The starting design is a 112-residue nanobody directed at 1,4-dihydroxy-2-naphthoyl-CoA hydrolase from Planctomycetota. It sits against the target's strands and neighbouring loops, with CDR3 reaching over to a helix. All structures and binding outcomes here are computed rather than measured.

Target sequence: MSEPTGNAPFKTQRLVEFHDTDMAGIMHFASFFHYMESAEHEMIRSLGFSVHTEHEGQKLSFPRVSVSCDFHSPARSEDILDIAIRVTKIGTSSVSYDFRFTCEGREVATGAITAVCCSVTPGEPIAAVPLPSDIVEKLKTYAA

Starting nanobody: EVQLVESGGGLVQAGGSLRLSCVASGIDVFSLFSAWYRQPPGNERDWVATIHKKKIRYADSVKGRFTVSRDNAKNTLYLQMNSLEPEDTATYYCWDYKRQIWGQGTLVTVSS

Numbering runs sequentially along each chain, not by an antibody scheme. The binder's F33, in CDR1, covers target residues Q13, R14, L15 and I80, and its W47, T50 and Y97 gather around Q13. In CDR2, H52, K53 and K55 meet the target's E78, while R57 pairs with its D82. In CDR3, K98 pairs with the target's E17, and Q100 reaches its E42 and R45.

Each step makes replacements in the template, the best design so far.

## Step 1: Three loops at once

F33L, T50V, K53S and Y97K go in together. F33 covers the central patch, T50 and Y97 hydrogen-bond to target Q13, and K53 forms a salt bridge with target E78. The variant scores far below the template, with no reliable placement on the target. Several interactions are disturbed at once, so no one replacement can be blamed.

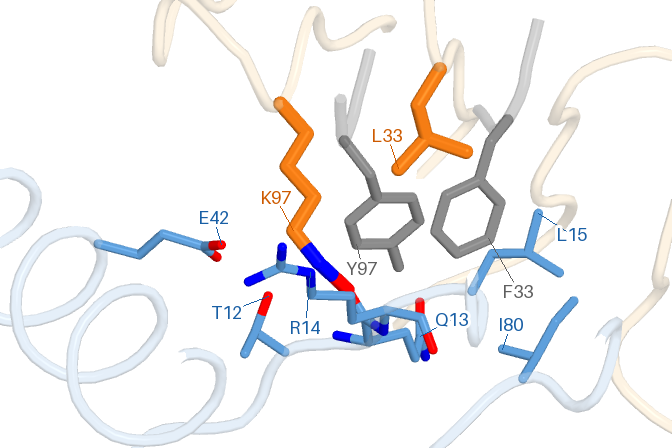
Y97K and F33L near target Q13, R14, L15 and I80, with old side chains gray, new ones orange and target residues blue. Each close-up shows one of several predicted models, with close polar atoms joined by dashes; only those that persist from model to model count as bonds in the text.

## Step 2: Rearranging the aromatics

Next come F33Y, T50Y, Y97F and Q100S. The first three original residues all touch target Q13, and Q100 hydrogen-bonds to target E42 and R45. The modelled interface deteriorates sharply, leaving the pose uncertain. Crowding around Q13 and lost hydrogen bonds are both possible causes.

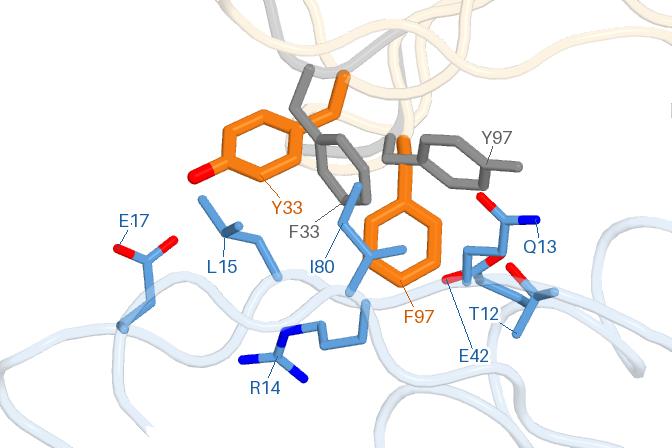
F33Y and Y97F overlaid on the template's pose, near target Q13, R14, L15 and I80.

## Step 3: Leucine at 33

F33L alone changes the ring lying on target Q13, R14, L15 and I80. It is expected to hurt badly, and no dependable pose emerges. Leucine is still hydrophobic, but with these neighbours it may not make up for the ring's broad contact.

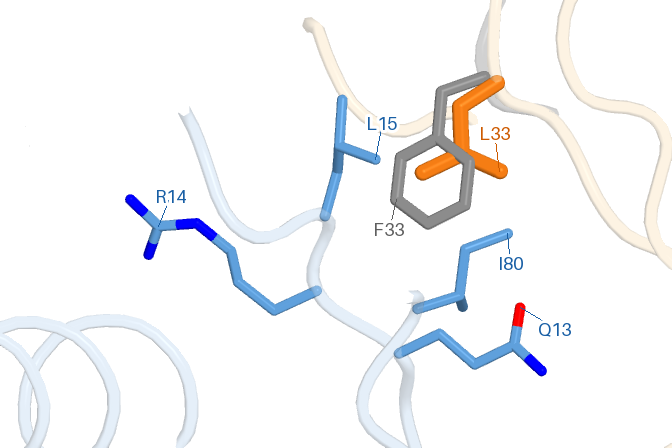
F33L beside target Q13, R14, L15 and I80.

## Step 4: Glutamate at 33

F33E swaps the same ring for an acid. This scores far below the template and finds no convincing fit. A carboxylate probably pays heavily for shedding water against the target's nonpolar L15 and I80.

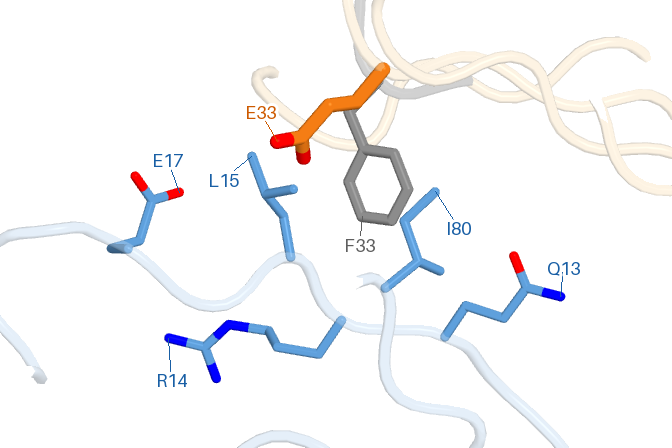
F33E overlaid on the template's pose, among target Q13, R14, L15, E17 and I80.

## Step 5: Tyrosine at 52

H52Y changes a CDR2 histidine that rests on target L15 and hydrogen-bonds to target E78. The modelled interface improves, and this variant becomes the template.

Y52 keeps both interactions, and the binder's R57 gains contact with target E104. Tyrosine may suit this boundary between nonpolar and acidic surface, offering a larger ring to the leucine and a hydroxyl to the glutamate.

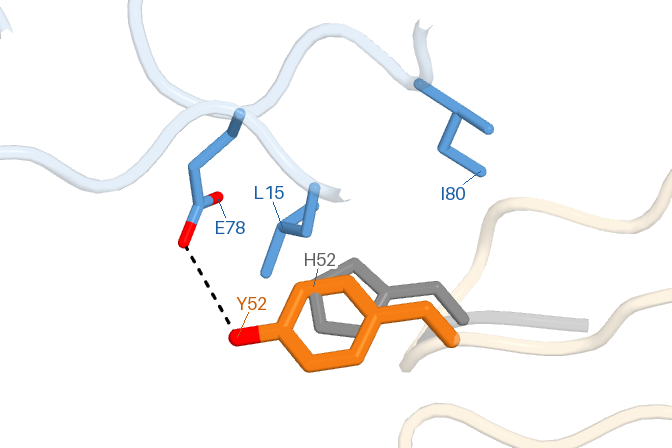
H52Y with target L15, E78 and I80.

## Step 6: CDR1 and position 97

S31G, F33L, S34L and Y97E arrive as a group. Neither serine has a lasting target contact, F33 covers the central patch, and Y97 leans on target Q13. The combination scores above the template, so all four are carried forward.

G31 and L34 make no regular contact, and L33 touches just L15 and I80 on the target. E97 lies against target R14 and hydrogen-bonds to the backbone of L15, though it comes near the like-charged E17. No replacement can take individual credit. Still, F33L hurt on its own in step 3, so its effect seems to depend on its surroundings.

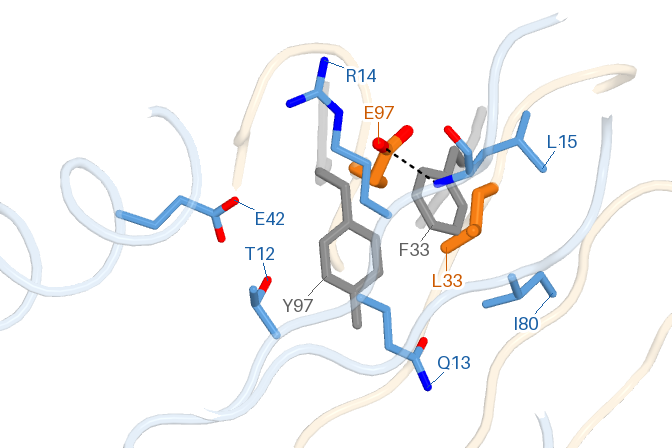
F33L and Y97E near target Q13, R14, L15 and I80.

## Step 7: Four hydrophobic side chains

The replacements are L33Y, Y52F, K55M and W95F. L33 rests on target L15 and I80, Y52 and K55 hydrogen-bond to target E78, and CDR3's W95 grazes target T12, Q13 and E42. The set is expected to hurt greatly, and the model cannot settle on a pose. Losing two hydrogen-bond donors near E78 could contribute, though neither loss is tested alone here.

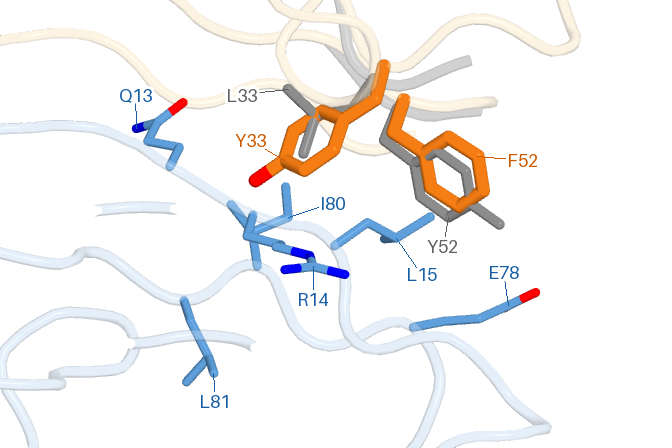
L33Y and Y52F overlaid on the template's pose, near target L15, E78 and I80.

## Step 8: Alanine at 95

W95A removes the tryptophan that only brushes target T12, Q13 and E42. The modelled interface deteriorates severely.

A95 has no consistent contact. The binder's E97 loses its hold on target R14 and L15 and approaches the acidic E42, while R57 loses a hydrogen bond to the backbone of target I80. New contacts from L33 to target R14 and K98 to target E17 do not compensate. The tryptophan probably supports the shape of the binding surface.

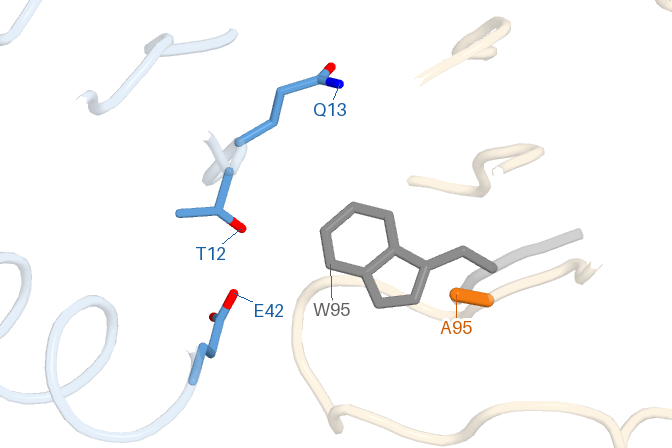
W95A opposite target T12, Q13 and E42.

## Step 9: Glutamate at 30

F30E changes a CDR1 residue with no regular target contact. The variant scores about level with the template, which is kept. E30 also stays clear of the target, which may be why so different a side chain is tolerated.

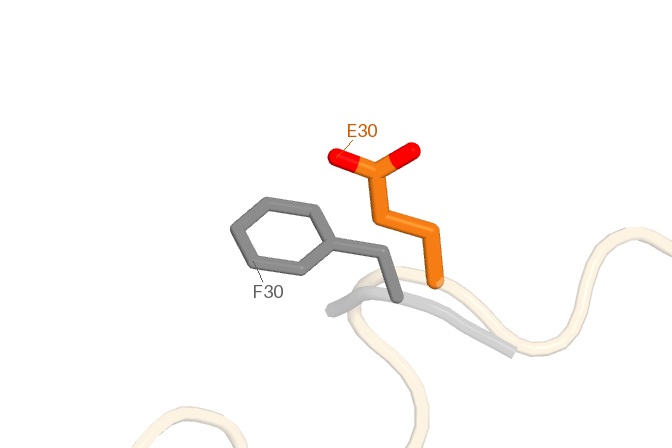
F30E, with no target residue near enough to draw.

## Step 10: Positions 31, 32, 34 and 97

G31D, L32Y and L34N alter CDR1 residues lacking steady contacts, while E97Y replaces the glutamate on target R14 and L15. The result scores far below the template, with no trustworthy pose. Losing E97's interactions or reshaping CDR1 could each be responsible.

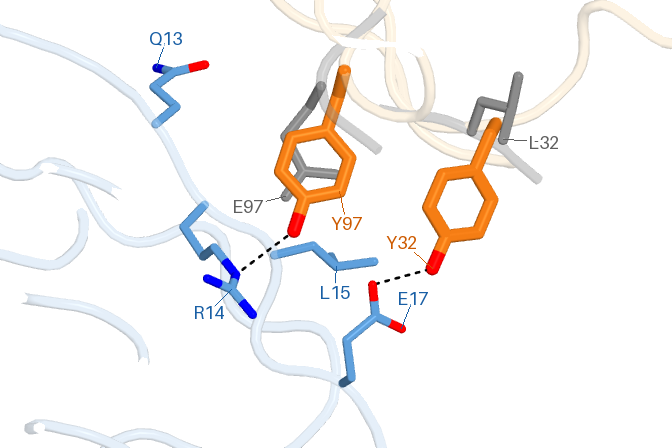
E97Y and L32Y, with target Q13, R14, L15 and E17.

## Step 11: Glutamine at 57

R57Q changes an arginine that lies along target I80, hydrogen-bonds to its backbone and forms a salt bridge with target D82. It is expected to hurt a great deal, and the binder's position becomes uncertain. Glutamine can donate hydrogen bonds, but it likely lacks the reach and charge to do all three jobs.

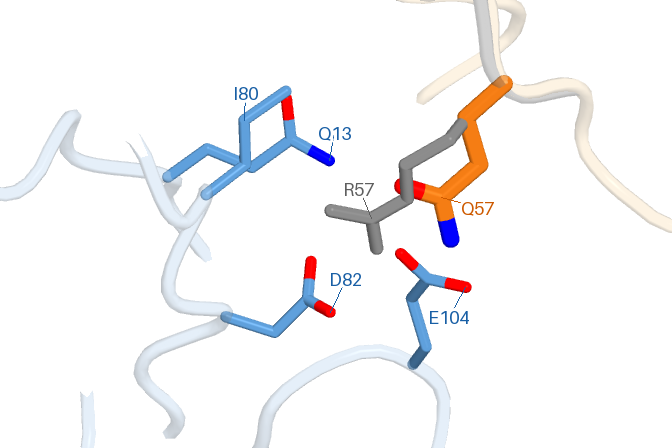
R57Q overlaid on the template's pose, near target Q13, I80, D82 and E104.

## Step 12: Arginine at 32

L32R puts a positive charge at a CDR1 position with no persistent target contact. This variant scores above the template and takes its place. R32 makes no steady contact either, so the contacts do not explain the gain. An effect on loop shape or attraction to the acidic site is conceivable.

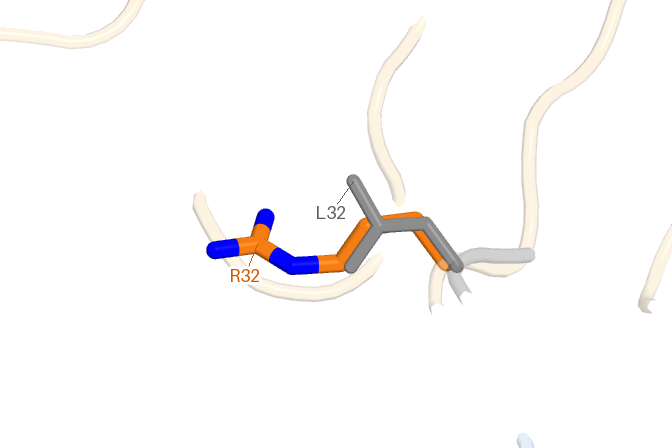
L32R, with no target residue within drawing range.

## Step 13: Two arginines and two CDR3 changes

This step combines L33R, K55R, E97D and Q100I. On the target, L33 touches L15 and I80, K55 engages E78 and D79, E97 meets R14 and L15, and Q100 contacts E42 and R45. The modelled interface deteriorates drastically, with no credible pose. A charge on the nonpolar patch is one suspect among four changes.

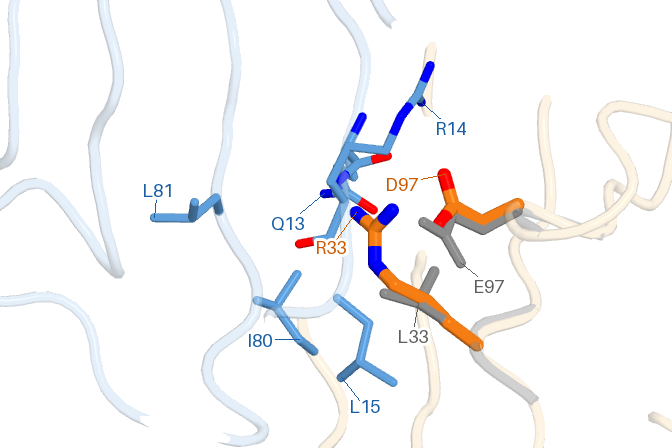
L33R and E97D overlaid on the template's pose, near target R14, L15 and I80.

## Step 14: Aspartate at 97

E97D shortens the acid contacting target R14 and the L15 backbone by one carbon. It scores far below the template.

D97 keeps both contacts and is no longer close to target E17, and the binder's Q100 gains a hydrogen bond to target S38. However, R57 loses its bond to the target's I80 backbone. The shorter side chain may pull the binder slightly out of position, though the contacts hardly account for so large a drop.

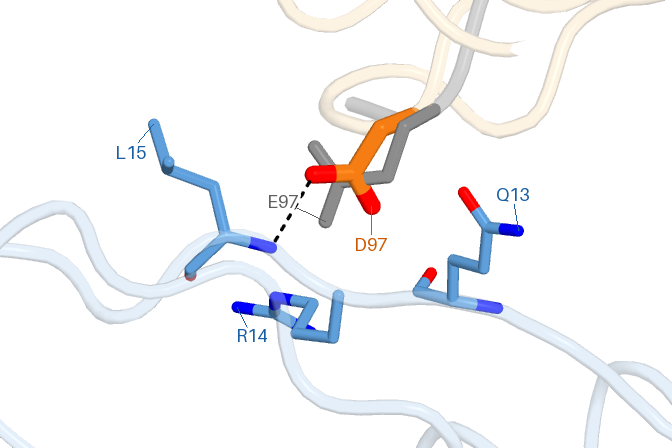
E97D beside target Q13, R14 and L15.

## Step 15: Valine at 33

L33V trims the side chain resting on target L15 and I80. It is expected to hurt, though less than E97D.

V33 touches the same pair and the binder's Y52 now reaches I80, but R57's backbone hydrogen bond is lost again. The shorter, branched valine may fill this space less well.

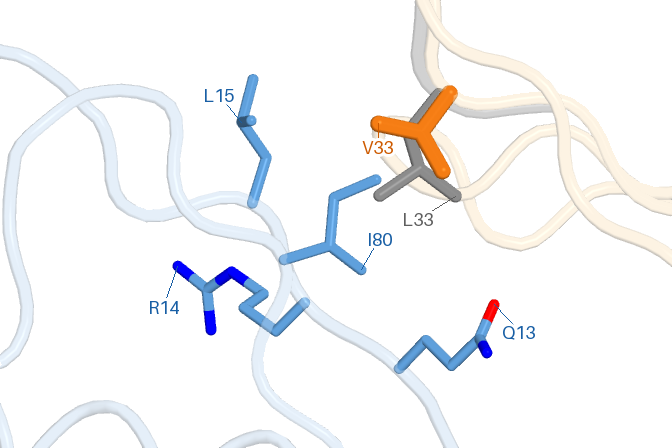
L33V against target L15 and I80, with Q13 and R14 nearby.

## Step 16: Around the central strand

L33Y, T50L, Y52S and E97Q are made together. L33 and Y52 rest on target L15, while T50, Y52 and E97 hydrogen-bond to target Q13, E78 and the L15 backbone, respectively. The modelled interface deteriorates steeply, and no clear pose remains. Packing and polar contacts change together, so the cause is unresolved.

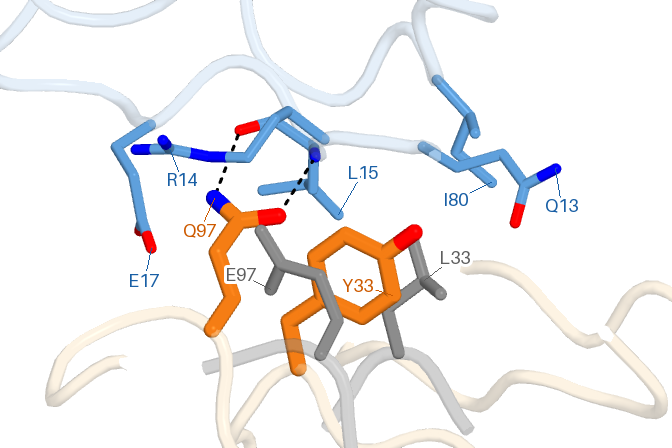
E97Q and L33Y near target Q13, R14, L15, E17 and I80.

## Step 17: Glutamate at 55

K55E reverses the charge of a lysine that hydrogen-bonds to the backbone of target E78 and pairs with target D79. The variant scores far below the template. The pose shifts, both interactions vanish, and E55 ends up near target E104. Repulsion from this acidic surface is the likely reason.

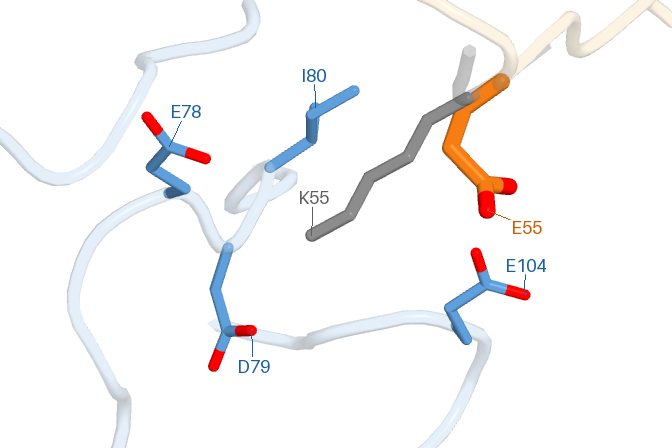
K55E among target E78, D79, I80 and E104.

## What this target wants

The best design comes from step 12 and carries S31G, L32R, F33L, S34L, H52Y and Y97E. It scores far above the start, and its interface is predicted with confidence.

Final nanobody: EVQLVESGGGLVQAGGSLRLSCVASGIDVFGRLLAWYRQPPGNERDWVATIYKKKIRYADSVKGRFTVSRDNAKNTLYLQMNSLEPEDTATYYCWDEKRQIWGQGTLVTVSS

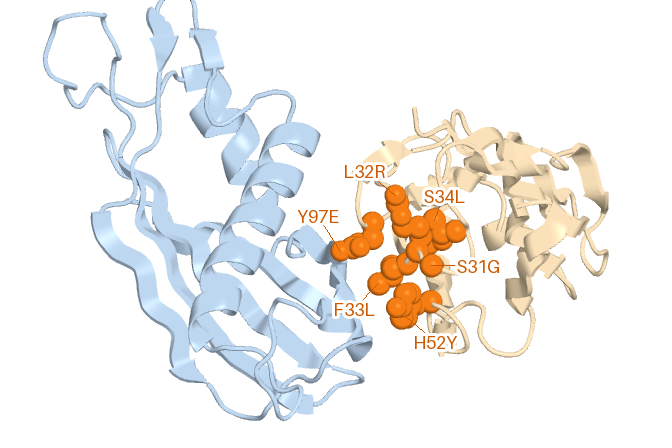
The final complex, with the target pale blue, the binder pale orange and side chains that differ from the start as orange spheres.

The predictions favor a hydrophobic residue at binder position 33, over target L15 and I80. Leucine works in the final setting, though not in the starting one, and does better than valine. Beside it, tyrosine at 52 offers both packing and a hydrogen bond to target E78.

The acidic stretch from target E78 to D82 favors a positive CDR2, with K53, K55 and especially the long R57, whose bond to the I80 backbone disappears in three lower-scoring variants. At 97, glutamate is preferred to aspartate against target R14 and L15. The binder's T50 and Q100 add hydrogen bonds to target Q13 and R45, though neither was changed alone.

The predictions argue against an acid at 33 or 55, a shorter neutral residue at 57, and stripping W95 down to alanine. They also favor arginine over leucine at 32, a reminder that residues with little direct contact can still matter.